Tuning a minibinder against a Phytohabitans polyketide cyclase

The starting design is a 94-residue minibinder that rests a loop and two helices against a polyketide cyclase from Phytohabitans. Every structure and binding effect here is computed, not measured.

Target: MFGIPAAVPGNRARTGYDTGMEISDRYGFHAPSEVVFNNLTDPDRVYRWLPFGVRMQWRGPDRVRFVSPIGSTECQVDRVVEEKRMTVRTLKPPYVEGTARVEDDPAGGSRVHVAVNAEGVNLDPENVRTVLDETMHHLCGDVDDNFNTS

Starting binder: DELNINNLSEEQLERAFAWMVEQYDSPMGGLPRDIINGAARQNIDRAERVFERFERRYRREATSRDQLDRLDRVAREHRAFLVRAREEQRRAQQ

Backbone model:
Amino acid sequence: MFGIPAAVPGNRARTGYDTGMEISDRYGFHAPSEVVFNNLTDPDRVYRWLPFGVRMQWRGPDRVRFVSPIGSTECQVDRVVEEKRMTVRTLKPPYVEGTARVEDDPAGGSRVHVAVNAEGVNLDPENVRTVLDETMHHLCGDVDDNFNTS
Amino acid sequence: DELNINNLSEEQLERAFAWMVEQYDSPMGGLPRDIINGAARQNIDRAERVFERFERRYRREATSRDQLDRLDRVAREHRAFLVRAREEQRRAQQ
């Protein structure tokens, strides 16, 4: 089931460039949804699929800091285990929200639905999609290793 | 820590520019570029001055042709971006 986005009112004054962005996509996995969700949310595994140059620091069970050469940002992490859904959102501007929801695929395996919403950043959607594709590719490799070797 | 070029030290800016150069050929390289160029809009003159200093230092310290080639491509693209950003700001002020 969908995330209800943090709605942005439609009446904002424009400043000469468009800084809003929404992306959604789906990614197929061979493992059952519980396995995929456990890997997606495992704090000991997430380092493996972060983009190069980005590190993370857990600040608590639902708080994470991402560190890069240009600084850091703290994010709130919300998990709804029953729905196999996880949301990560920045606590300060620029506001970015990423949601992942995992479901079983009737044909076998599972699917991860990803949505990213951003305000106040000048990001090319194609570049964000490439990051998502690379991240999900790495996650797929980790999931296959765990599922096939246990 | 908000992405504001005025809040970054000149040392942090130079590290950011180095990150942009080092990731140029990466499939994910567009993301550092977007973030850094977006921040540069907030103070174009500062970004230009620090990038010129970074470029001279990086060129002096480079140990491979690949590093120099990436630097040259990034410098061309970053400067082109700053030209466009200045023009956009000029038009918005009319």

The binder's Leu3, Ala16, Trp19 and Ile35 gather around target Ile70, while its Gln23 meets target Phe52. Along binder helix 2, Pro27, Met28, Leu31 and Asp34 cover the target's stretch from Leu123 to Glu134. This design is the first lead. Edits always name binder residues.

1. Which label fits p.Pro27Phe with p.Ile36Asn: beneficial, detrimental or neutral? Result: Detrimental, by prediction. In helix 2, Pro27 rests on target Glu134 and Ile36 grazes target Ile70. The variant has no reliable pose, so whether the bulky ring or the polar asparagine is responsible stays open.

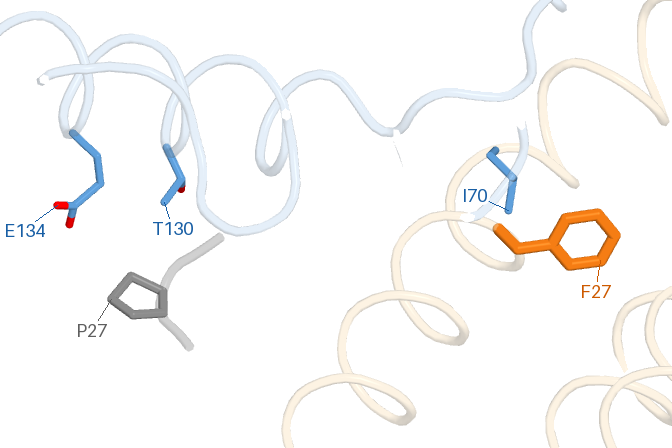
p.Pro27Phe overlaid on the earlier pose near target Ile70, Thr130 and Glu134, with the old side chain gray, the new one orange and target residues blue. The close-ups each come from a single predicted structure, whose polar contacts are dashed; the text goes by what most predictions agree on, which may be fewer bonds.

2. How do p.Gln23Met, p.Ile35Glu and p.Arg41Ile look for binding? Result: Poor; predicted binding deteriorates. Gln23 in helix 1 lies against target Phe52, while in helix 2 Ile35 meets target Ile70 and Arg41 skims target Asn122. No convincing complex emerges, perhaps because glutamate brings charge to a greasy contact.

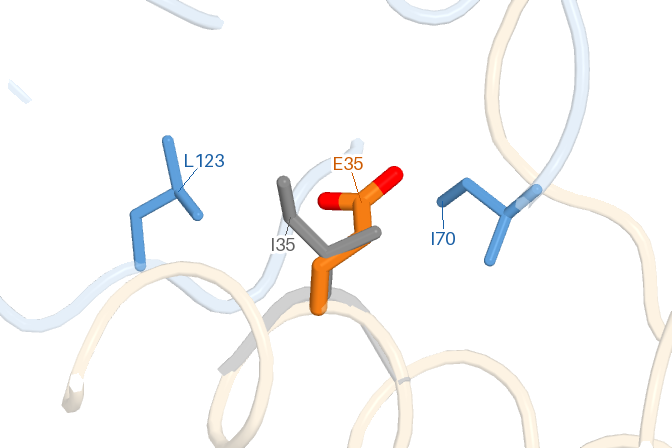
p.Ile35Glu overlaid on the earlier pose, with target Ile70 and Leu123.

3. Would the binder bind better or worse after p.Leu31Lys and p.Arg41Lys? Result: Worse, apparently, in the model. Both sit in helix 2, and the variant's placement is uncertain. The edit at 41 keeps a peripheral charge, so the likelier problem is lysine replacing the leucine against target Leu123 and Val131.

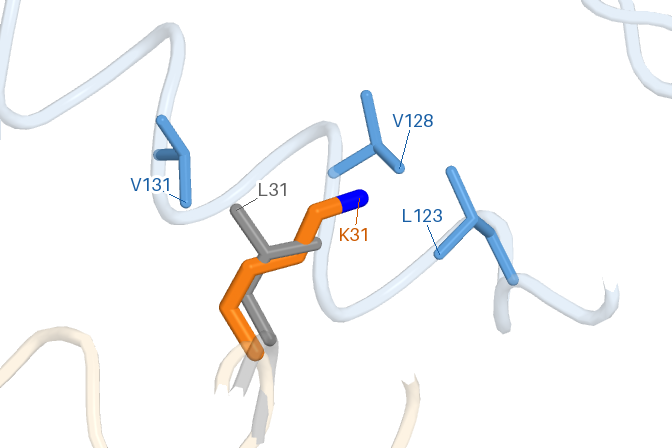
p.Leu31Lys overlaid on the earlier pose, with target Leu123, Val128 and Val131.

4. Judge the p.Glu2Ser, p.Leu8Arg and p.Met28Leu variant: does binding drop? Result: No, it is predicted to hold about steady, and the lead stays. Loop positions 2 and 8 only brush the target, before and after. In helix 2, Leu28 keeps methionine's contacts with target Val131 and Glu134 but loses Pro51 as the pose shifts. A similarly sized hydrophobic residue seems tolerable here.

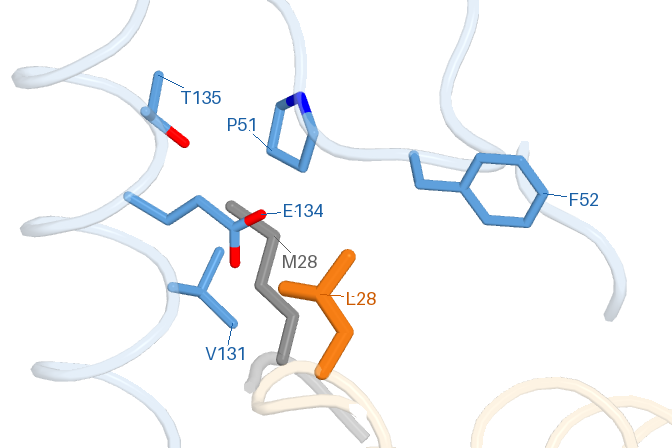
p.Met28Leu with target Pro51, Phe52, Val131, Glu134 and Thr135.

5. Is p.Ala16Glu with p.Arg33Gln beneficial, detrimental or neutral? Result: Detrimental, as modelled. Ala16 in helix 1 nestles against target Ile70, whereas Arg33 in helix 2 hardly reaches target Asn127. No dependable pose results, possibly because a larger, charged side chain fits badly beside Ile70.

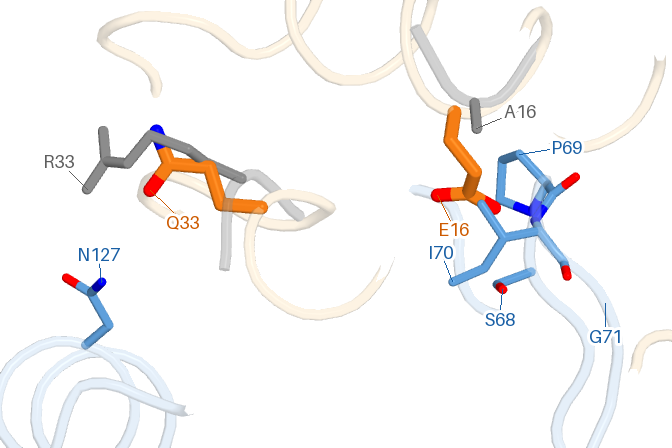
p.Ala16Glu and p.Arg33Gln overlaid on the earlier pose, with target Ser68 to Gly71 and Asn127.

6. What is the outlook for p.Glu2Arg, p.Gln12Asn and p.Arg15Gly? Result: Very promising; predicted binding improves greatly, and all three edits carry forward into the current lead. The old residues all made only glancing contact. Now Arg2, in the opening loop, lies against target Lys92 and hydrogen-bonds to the Pro93 backbone. In helix 1, Asn12 meets target Ile70 and bonds to its backbone, while Gly15 stays marginal.

The binder shifts, giving up contacts at Trp19, Gln23 and Pro27, but its Asp1 and Leu3 form backbone hydrogen bonds with target Ser72, and its Ile5 reaches target Val121. This strand-like pairing may explain the gain, though no single edit can claim it.

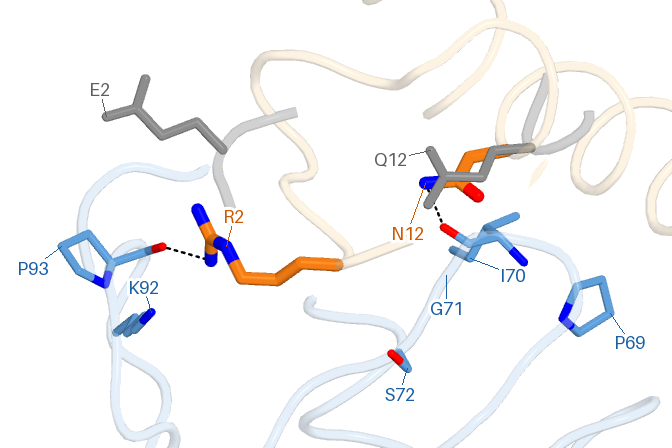
p.Glu2Arg and p.Gln12Asn, with the old binder overlaid on the new pose, near target Pro69 to Ser72, Lys92 and Pro93.

7. Would binding be better or worse with p.Arg2Ile, p.Asn12Gln and p.Ala16Glu? Result: Much worse, the model suggests. Isoleucine lacks the polar side chain that Arg2 lays along target Lys92 and Pro93, glutamine is longer than the Asn12 bonded to target Ile70, and glutamate again puts charge nearby. With no trustworthy pose, these explanations remain guesses.

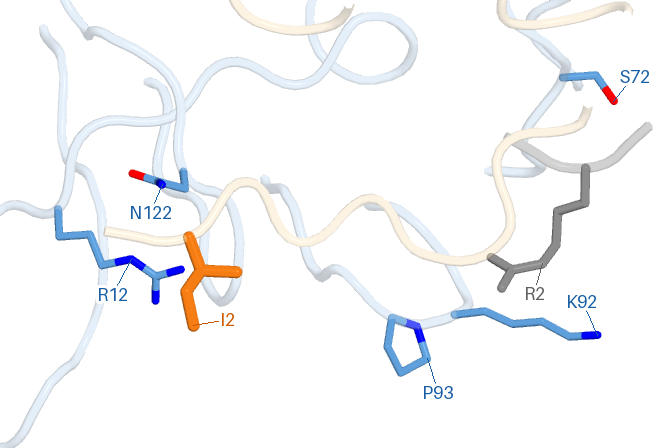
p.Arg2Ile overlaid on the earlier pose, with target Arg12, Ser72, Lys92, Pro93 and Asn122.

8. Take p.Leu3Arg, p.Gln23Glu and p.Leu31Val: does binding fall? Result: Yes, it is predicted to fall. Loop residue Leu3 lies along target Ile70, Gly71 and Ser72; arginine keeps only Ile70, and the Ser72 pairing disappears. The shorter Val31 trades target Leu123 for Val128, while position 23 still only brushes target Phe52. The loosened loop is a plausible cause.

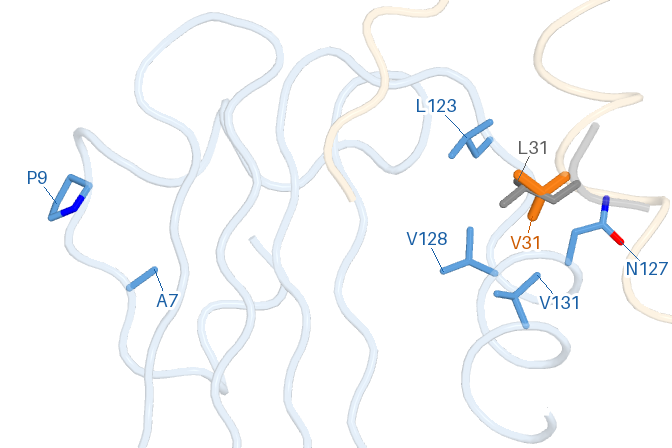
p.Leu31Val with target Ala7, Pro9, Leu123, Asn127, Val128 and Val131.

9. Which describes p.Leu3Glu, p.Gln23Thr and p.Leu31Lys: beneficial, detrimental or neutral? Result: Strongly detrimental, by prediction. The variant cannot be placed with confidence. Gln23 is marginal, but Leu3 by target Ile70 and Leu31 by target Leu123 and Val131 both become charged, and burying those charges is probably costly.

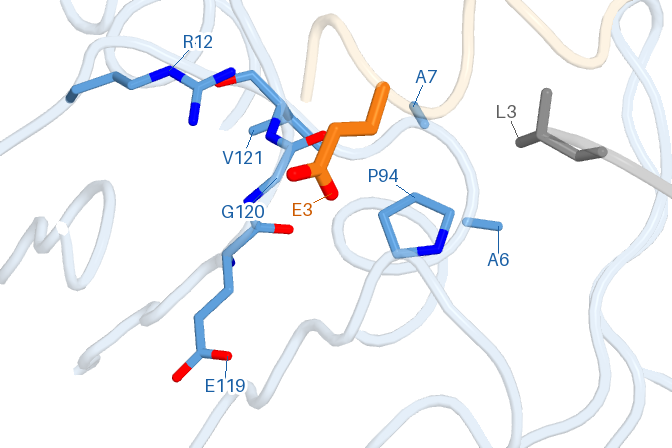
p.Leu3Glu overlaid on the earlier pose, with target Ala6, Ala7, Arg12, Pro94 and Glu119 to Val121.

10. How does p.Met28Tyr with p.Gly30Val look? Result: Very poor; computed binding deteriorates sharply. In helix 2, Tyr28 keeps target Val131 and Glu134, adds Pro51 and hydrogen-bonds to Thr135. Val30 touches target Asn127 but loses glycine's backbone bond to it. The binder shifts, and Asp1 and Arg2 lose their hydrogen bonds, suggesting that extra bulk here costs more elsewhere than it gains locally.

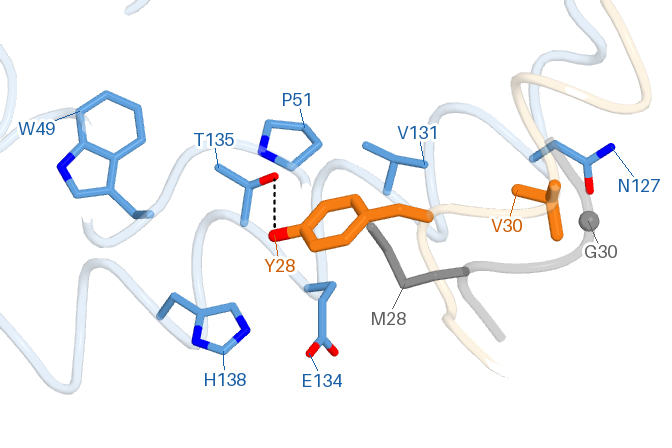
p.Met28Tyr and p.Gly30Val with target Trp49, Pro51, Asn127, Val131, Glu134, Thr135 and His138.

11. Does the binder fare better or worse with p.Leu3Trp, p.Ile5Phe and p.Met28His? Result: Far worse, in the prediction. Trp3 leaves target Ile70 to Ser72 for Pro94, Gly120 and Val121, and Phe5 moves from target Val121 to Leu123. His28 keeps target Glu134 but loses Val131. The larger rings appear to pull the loop away from its Ser72 pairing.

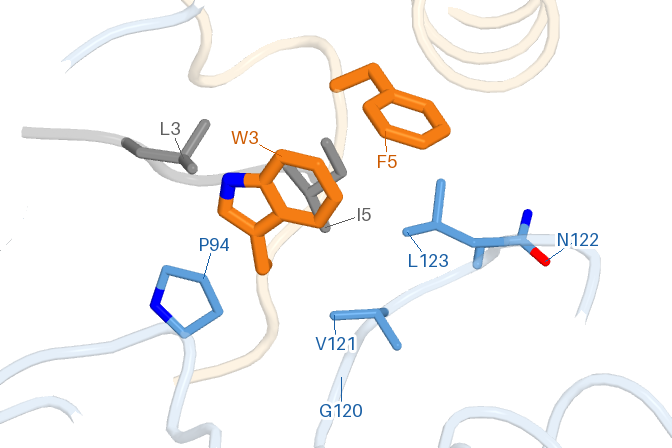
p.Leu3Trp and p.Ile5Phe, with the old binder overlaid on the new pose, near target Pro94 and Gly120 to Leu123.

12. Judge p.Arg2Gln, p.Asn4Leu and p.Asn6Thr: does binding drop? Result: Yes, modelled binding drops steeply. All three lie in the opening loop. Gln2 leaves target Lys92 and Pro93 for Asn122, and Thr6 loses asparagine's hydrogen bond to the target Gly120 backbone. Leu4 sits more firmly on target Pro94, which apparently cannot offset the lost polar anchors.

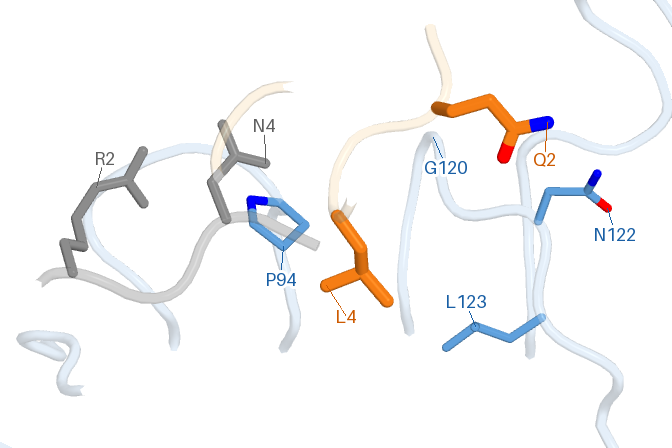
p.Arg2Gln and p.Asn4Leu, with the old binder overlaid on the new pose, near target Pro94, Gly120, Asn122 and Leu123.

13. Is p.Leu3Phe with p.Gly15Arg beneficial, detrimental or neutral? Result: Highly detrimental, as computed. Phe3 slides toward target Thr73, losing Ile70 and the backbone bond with Ser72, and binder Asp1 and Arg2 lose their bonds too. The restored Arg15 only grazes target Pro69. Hydrophobicity alone may not suffice at position 3, though either edit could drive the shift.

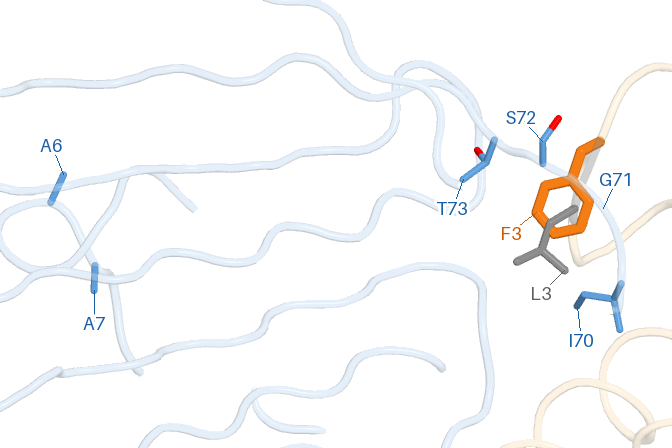
p.Leu3Phe with target Ala6, Ala7 and Ile70 to Thr73.

14. How do p.Arg2Tyr, p.Pro27Asn and p.Asp34Lys look for binding? Result: Very poor; predicted binding is much weaker. Pro27 is peripheral in this lead, but Arg2 bonds to target Pro93, and Asp34 in helix 2 bonds to target Asn127 and the Asp124 backbone. No credible pose appears. Lysine's side chain cannot accept hydrogen bonds as aspartate's does, which may contribute.

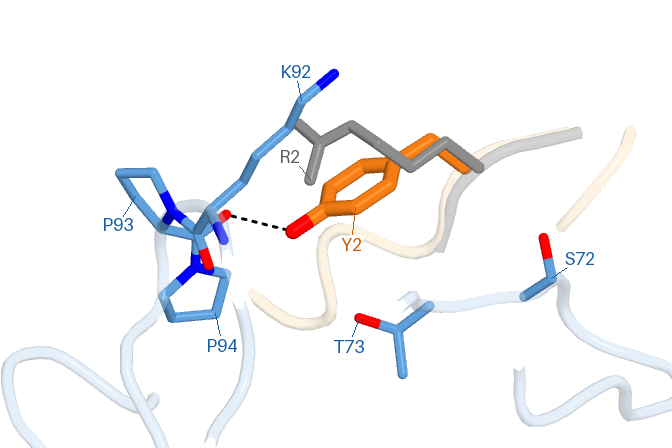
p.Arg2Tyr with target Ser72, Thr73 and Lys92 to Pro94.

15. Would binding be better or worse after p.Glu22His and p.Asp34Glu? Result: Better, by prediction, and both edits join the current lead. In helix 1, His22 takes over glutamate's contact with target Phe52, plausibly a good partner for a ring. The longer Glu34 keeps aspartate's hydrogen bonds and its contact with target Leu123, and now also rests on Asp124. Arg2 slips off target Lys92. Either edit could supply the gain.

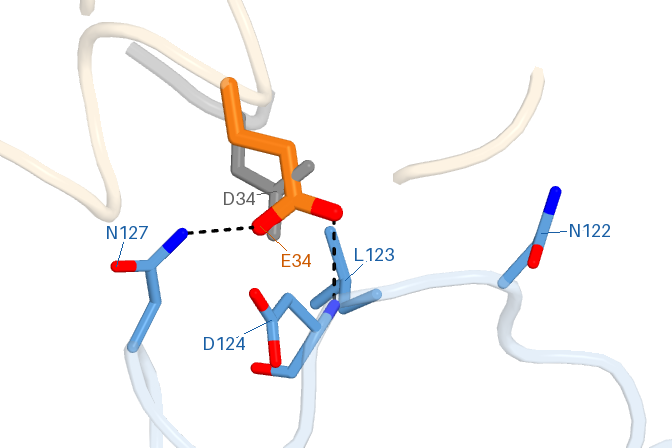
p.Asp34Glu with target Asn122, Leu123, Asp124 and Asn127.

16. Take p.Trp19Phe with p.His22Glu: does binding drop? Result: Yes, a large drop is predicted. In helix 1, Phe19 keeps tryptophan's contacts with target Phe52, Pro69 and Ile70 and adds Ser68, but Glu22 has no stable partner. The pose shifts, and Asp1, Arg2 and Asn12 lose their hydrogen bonds. Glu22 worked in the previous lead, so the smaller ring at 19 may matter, though neither edit is isolated.

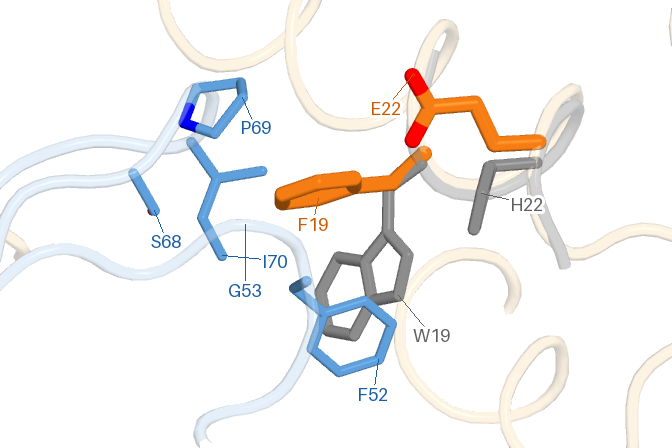
p.Trp19Phe and p.His22Glu with target Phe52, Gly53 and Ser68 to Ile70.

The best design overall is variant 15, which carries p.Glu2Arg, p.Gln12Asn, p.Arg15Gly, p.Glu22His and p.Asp34Glu. It is predicted to bind far better than the start, with a confidently modelled interface.

Final binder: DRLNINNLSEENLEGAFAWMVHQYDSPMGGLPREIINGAARQNIDRAERVFERFERRYRREATSRDQLDRLDRVAREHRAFLVRAREEQRRAQQ

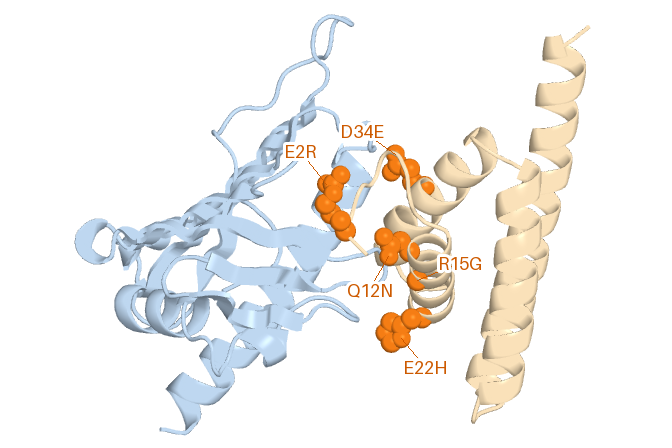
The final complex, with the target pale blue, the binder pale orange and side chains that differ from the start as orange spheres.

So what does this target want? The predictions favor an opening loop fastened to the target's backbone: Asp1 and Leu3 paired with Ser72, Arg2 bonded to Pro93, and Asn6 to Gly120. Leucine at 3 and isoleucine at 5 supply moderately sized hydrophobic contacts. In helix 1, they favor a short polar Asn12 at target Ile70, small residues at 15 and 16, and the rings of Trp19 and His22 at target Phe52. In helix 2, they favor hydrophobic Met28 and Leu31 against target Val131, Gly30 beside target Asn127, and an acidic residue at 34 reaching target Asp124 and Asn127.

Although the edits always came in groups, the predictions argue against charges at binder positions 3, 16, 31 and 35, aromatic rings at 3 and 28, and lysine at 34. Above all, they disfavor new local contacts that come at the price of the loop's pairing with target Ser72.